Designing an antibody Fv against a RelE/ParE family toxin

The target, a type II toxin-antitoxin system RelE/ParE family toxin from Fastidiosibacteraceae, or possibly one domain of it: MWEIKQTKEFESWYDELTEEKAIAITKKILVIEKIGNLATLKQGSKSLKKGLFELRDKEYGLRAYYCFHGAQIVLLLNGGDKNTKKQQEKDIKKARELLENIKRGYYEQAEVKQF

The starting Fv: VH: DVQLQESGPSLVKPSQTLSLTCSVTGDSITSFEGSWIRKFPGNRLEYMGFVYFDGTTNYNPSLKSRISITRDTSKNQYYLDLNSVTTEDTATYYCANGNERYWGQGTLVTVSA VL: DIVLTQSPATLSVTPGNSVSLSCRASQSIGIKLHWYQQKSHESPRLLIKYASFLESGIPSRFSGSGSGTDFTLSINSVETEDFGMYFCQQRKDDNYTFGGGTKLEIK

The site spans a helical face, including target Tyr14, Ala22, Ile23, Thr26 and Leu30, a strand surface around Glu3, Lys5 and Ile73, and the tail ending at Phe115. The light chain covers the helices, the heavy chain meets the strands, and both reach the tail. Residues are numbered sequentially along each chain. Every structure and binding outcome here is a computer prediction, not a measurement.

1. Swapping heavy phenylalanine 53 to tyrosine and light isoleucine 31 to phenylalanine is predicted to destabilize the complex greatly. Originally, heavy Phe53 rests against target Lys5 and Val112, and light Ile31 against target Ala22 and Ile23. The variant cannot be placed reliably, so its contacts offer no explanation. The start remains the running best.

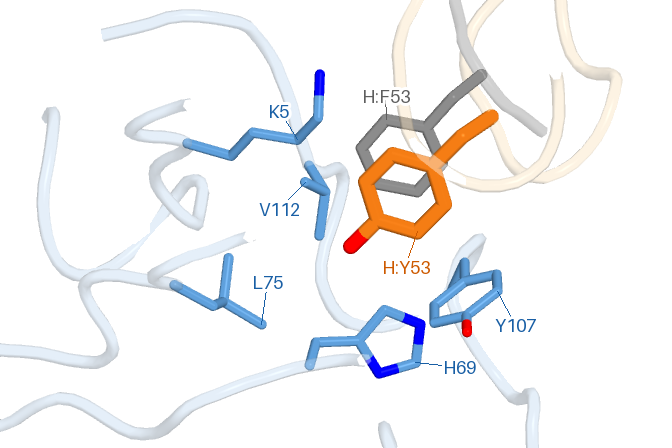
Heavy phenylalanine 53 (gray) to tyrosine (orange), with target Lys5, His69 and Val112 in blue. The close-ups each come from a single predicted structure, whose polar contacts are dashed; a bond that most other predictions lack is treated as absent in the text.

2. Light isoleucine 31 to phenylalanine with light phenylalanine 53 to isoleucine is expected to hurt badly, and the pair is dropped. Light Phe53 normally lies across target Ile23, Thr26, Lys27 and Leu30. Again no trustworthy pose emerges. Suspicion falls on the ring at light 31, common to both rounds, though losing the ring at light 53 may also matter.

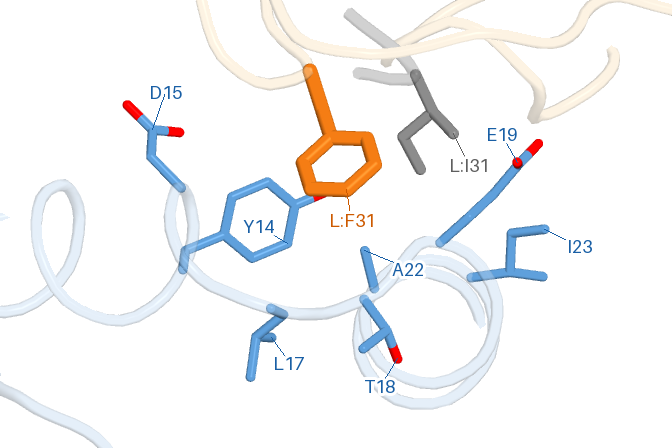
Light isoleucine 31 to phenylalanine, near target Tyr14, Ala22 and Ile23.

3. Heavy glutamate 33 to serine and light tyrosine 50 to leucine leave predicted binding about the same, so neither is kept. Heavy 33 only grazes the target in either form. Light Leu50 still meets target Phe115, but gives up tyrosine's hydrogen bond to that residue's backbone and its contact with target Thr26.

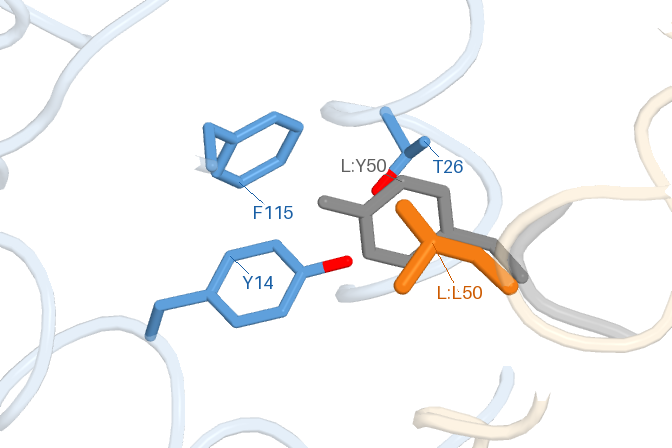
Light tyrosine 50 to leucine, with target Tyr14, Thr26 and Phe115.

4. With heavy glutamate 33 to isoleucine and heavy asparagine 99 to arginine, little change in binding is expected. Both new side chains touch target Gln114, as heavy Asn99 does at the start. The arginine adds a salt bridge to target Glu33 and a hydrogen bond to the target Phe115 backbone. The cost of stripping water from these groups may offset the gain, and the start stands.

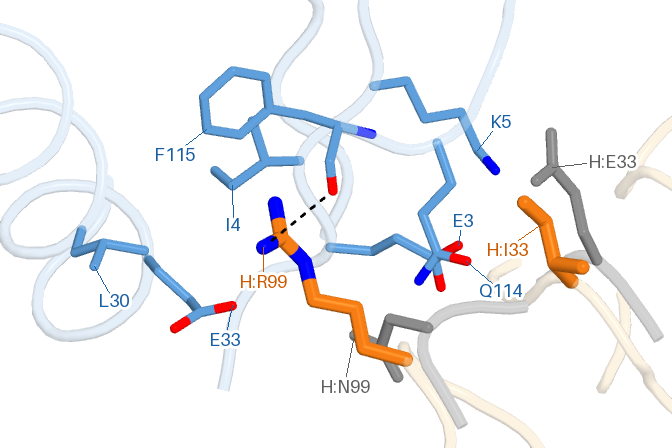
Heavy asparagine 99 to arginine and glutamate 33 to isoleucine, with target Glu33, Gln114 and Phe115.

5. Heavy glutamate 33 to asparagine plus heavy phenylalanine 53 to tyrosine is predicted to be neutral and is set aside. Heavy Asn33 hydrogen-bonds to target Lys5 and Gln114, while heavy Tyr53 stays against target Lys5 and trades Val112 for Ile73. Tolerance of tyrosine here further implicates light Phe31 in round 1.

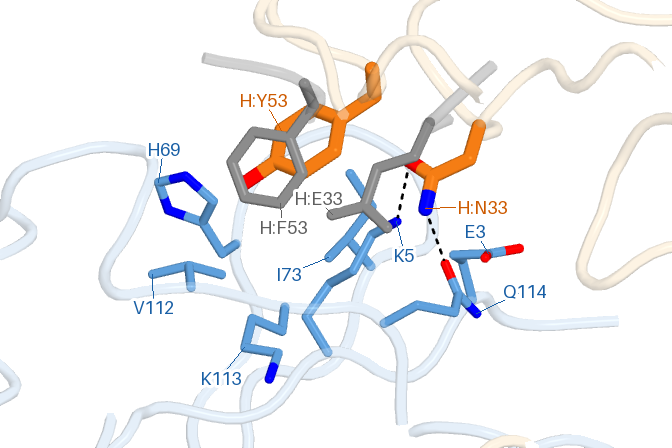
Heavy phenylalanine 53 to tyrosine and glutamate 33 to asparagine, with target Lys5, Ile73 and Gln114.

6. Heavy glutamate 33 to serine and heavy phenylalanine 53 to arginine are predicted to boost binding, giving a new running best. The pose shifts, and heavy Ser33 hydrogen-bonds to target Glu3. Heavy Arg53 forms a salt bridge with that same glutamate and hydrogen-bonds to the backbone of target Ala71 and Gln72. Removing an acid and adding a base plausibly suits target Glu3, although neither swap is tested alone.

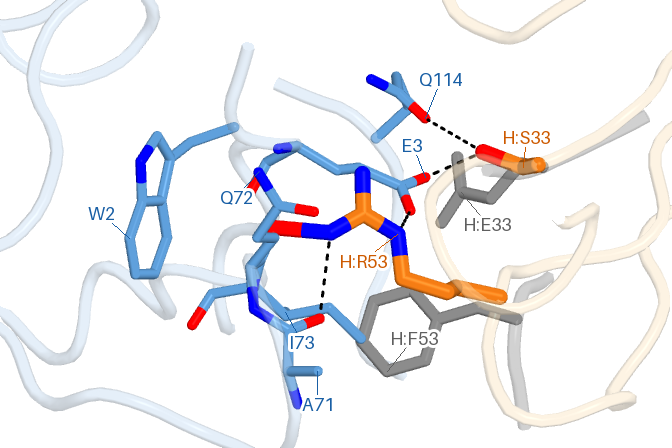
Heavy phenylalanine 53 to arginine and glutamate 33 to serine near target Glu3, Gln72 and Ile73, with the old binder overlaid on the new pose.

7. Swapping light isoleucine 31 to tyrosine and light serine 56 to aspartate is predicted to diminish binding sharply, and both are discarded. Light 56 makes no lasting contact either way. Light Tyr31 reaches target Tyr14 and Glu19 but leaves Ile23, while neighboring light Lys32 loses target Tyr14 and Asp15. An aromatic ring at light 31 seems too bulky for this helical surface.

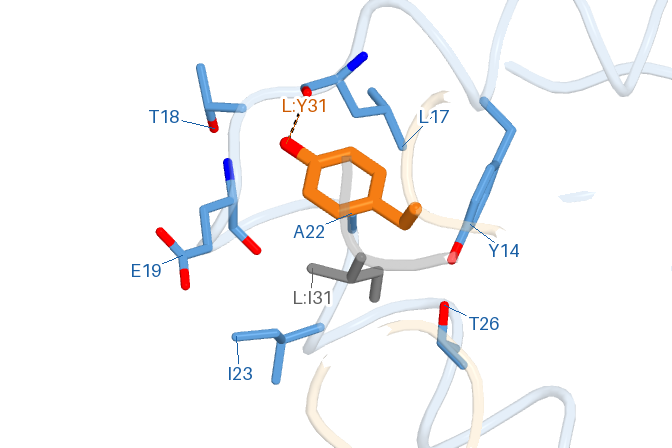
Light isoleucine 31 to tyrosine, among target Tyr14, Glu19, Ala22 and Ile23.

8. Heavy tyrosine 52 to aspartate with heavy arginine 53 to tyrosine is predicted to stabilize the complex, and both join the running best. Heavy 52 exchanges packing against target Lys5, Lys113 and Gln114 for a salt bridge to Lys5. Heavy Tyr53 gives up arginine's bridge to target Glu3, but lies against target Lys5, His69 and Ile73 and hydrogen-bonds to His69. Together these gains apparently outweigh placing the new aspartate near the like charge of target Glu3.

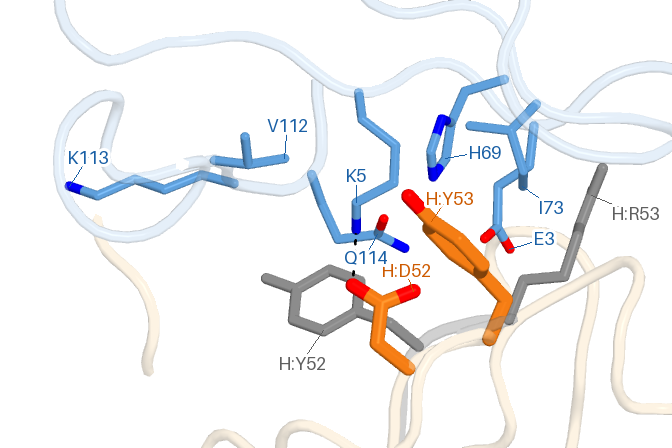
Heavy arginine 53 to tyrosine and tyrosine 52 to aspartate, with target Glu3, Lys5, His69 and Ile73.

9. Heavy threonine 56 to valine and light tyrosine 50 to arginine are expected to hurt, so the running best holds. Heavy 56 loses only a faint contact. Light Arg50 retains target Thr26 and Phe115 and adds a hydrogen bond to Tyr14, but loses Leu30. Since leucine is tolerated in round 3, a charge may be unwelcome in this largely nonpolar spot.

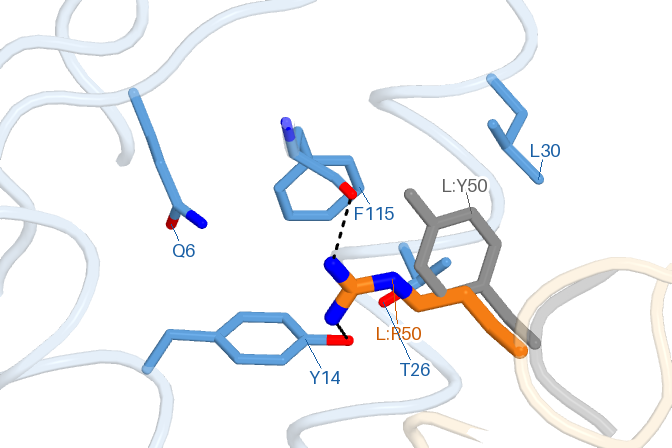
Light tyrosine 50 to arginine, with target Tyr14, Thr26, Leu30 and Phe115.

10. Changing heavy aspartate 54 to phenylalanine and heavy threonine 56 to leucine hardly moves predicted binding. The old residues merely brush the target. Heavy Phe54 now meets target His69, Tyr107 and Val112, and heavy Leu56 meets target Tyr107 and Glu108. The contacts do not explain why this extra packing earns nothing, and the pair is left behind.

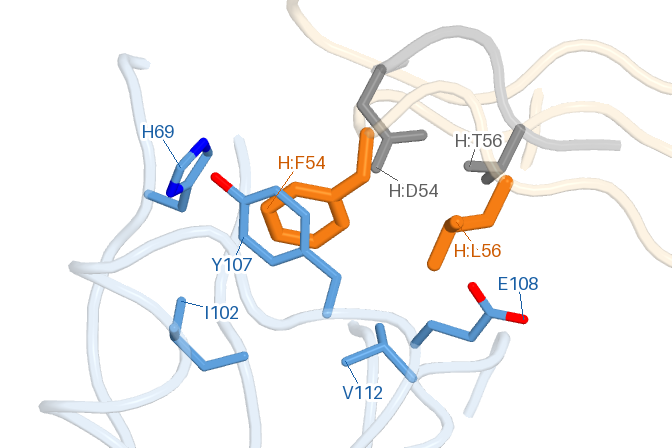
Heavy aspartate 54 to phenylalanine and threonine 56 to leucine, with target His69, Tyr107 and Glu108.

11. Heavy threonine 56 to asparagine plus light lysine 32 to glutamate is predicted to destabilize the complex severely and is rejected. No dependable pose results. In the running best, light Lys32 leans on target Tyr14 and pairs with Asp15, whereas heavy Thr56 is peripheral. Repulsion between the new glutamate and target Asp15 and nearby Glu11 is the likelier cause.

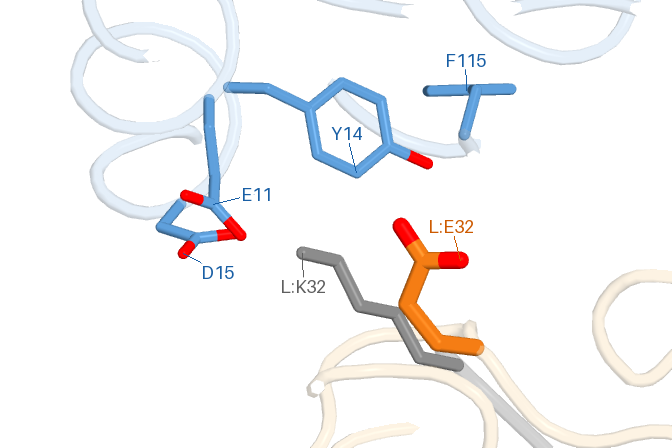
Light lysine 32 to glutamate, overlaid on the earlier pose beside target Glu11, Tyr14 and Asp15.

12. Heavy arginine 101 to tyrosine and light arginine 91 to phenylalanine are expected neither to help nor to hurt. Heavy Tyr101 preserves the contact with target Met1 and adds a hydrogen bond to target Glu33, while light 91 stays at the fringe of the tail. Heavy Ser33 loses a hydrogen bond to target Gln114. Neither swap carries forward.

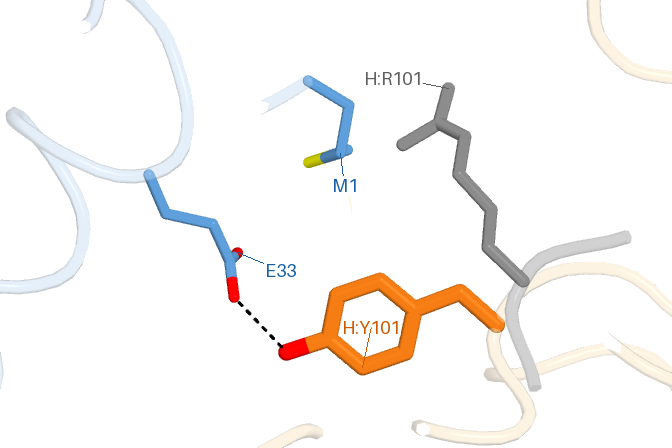
Heavy arginine 101 to tyrosine, with target Met1 and Glu33.

13. Heavy aspartate 27 to tyrosine with light arginine 91 to alanine is expected to help, and this becomes the running best. Neither position has much contact before or after. Elsewhere, heavy Phe32 gains target Met1, Trp2 and Gln72, and light Glu55 no longer sits close to target Glu33, though light Lys32 loses its bridge to target Asp15. The benefit may be indirect, and cannot be assigned to either swap.

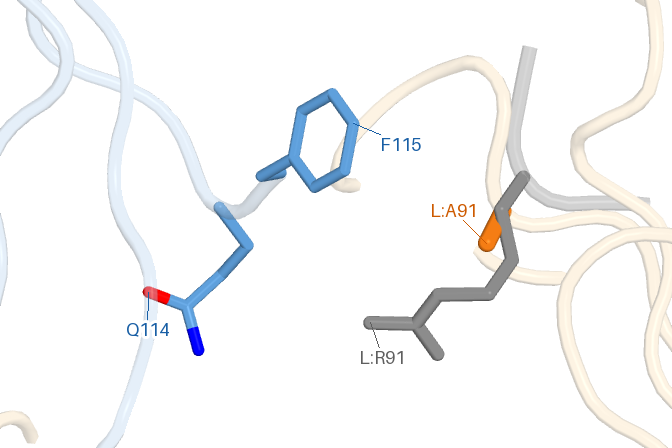
Light arginine 91 to alanine, with target Gln114 and Phe115.

14. After swapping heavy tyrosine 53 to histidine and heavy glycine 98 to histidine, predicted binding stays level, and the running best is unchanged. Heavy His53 keeps target Ile73, hydrogen-bonds to Lys5 and trades His69 for Tyr107. Heavy His98 settles against target Met1 and Glu3, where glycine offers little. Gains and losses may cancel.

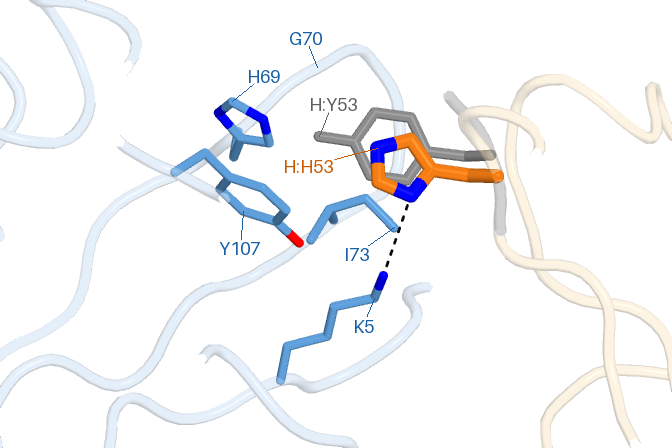
Heavy tyrosine 53 to histidine, with target Lys5, His69, Ile73 and Tyr107.

15. Heavy threonine 56 to lysine and light isoleucine 31 to leucine make no appreciable difference to predicted binding and are not adopted. Heavy 56, previously free, forms a salt bridge with target Glu108, perhaps too exposed to count for much. Light Leu31 holds target Ala22 and Ile23 just as isoleucine does, consistent with a preference for aliphatic side chains of this size.

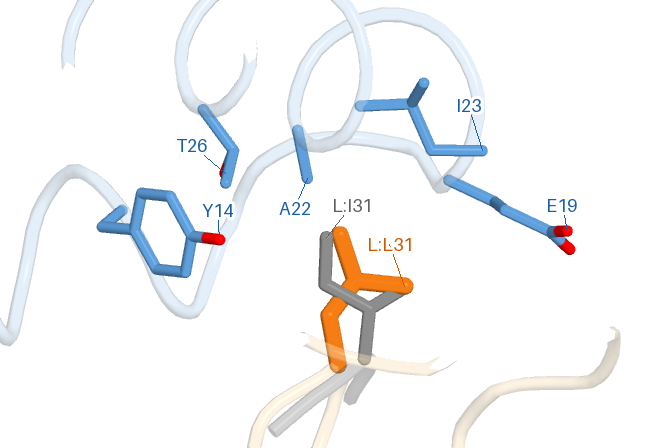
Light isoleucine 31 to leucine, with target Ala22 and Ile23.

The overall best design comes from round 13 and is predicted to bind far better than the start. It carries heavy Tyr27, Ser33, Asp52 and Tyr53, together with light Ala91.

Its sequence: VH: DVQLQESGPSLVKPSQTLSLTCSVTGYSITSFSGSWIRKFPGNRLEYMGFVDYDGTTNYNPSLKSRISITRDTSKNQYYLDLNSVTTEDTATYYCANGNERYWGQGTLVTVSA VL: DIVLTQSPATLSVTPGNSVSLSCRASQSIGIKLHWYQQKSHESPRLLIKYASFLESGIPSRFSGSGSGTDFTLSINSVETEDFGMYFCQQAKDDNYTFGGGTKLEIK

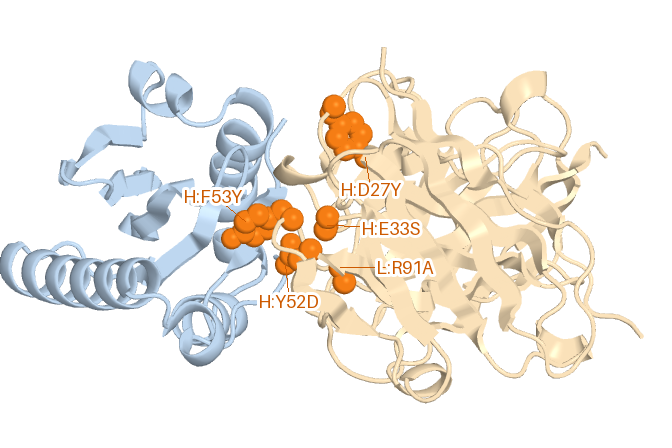
The final complex, with the target pale blue, the binder pale orange and side chains that differ from the start as orange spheres.

On the target's strands, the predictions favor a small hydrogen-bonding residue at heavy 33 for target Glu3, and an acid at heavy 52 for target Lys5 combined with a polar aromatic at heavy 53 against target Ile73. Heavy Phe32 covers the target's first residues. On the helices, they favor isoleucine or leucine at light 31, and the best model retains aromatics at light 50 and 53 over target Thr26 and Leu30, light Lys32 against target Tyr14, and light Lys49 paired with target Glu33. Judging from paired swaps, the things to avoid are an aromatic ring at light 31, an acid at light 32 and probably arginine at light 50. Extra contacts toward target Tyr107 and Glu108 bring no predicted gain.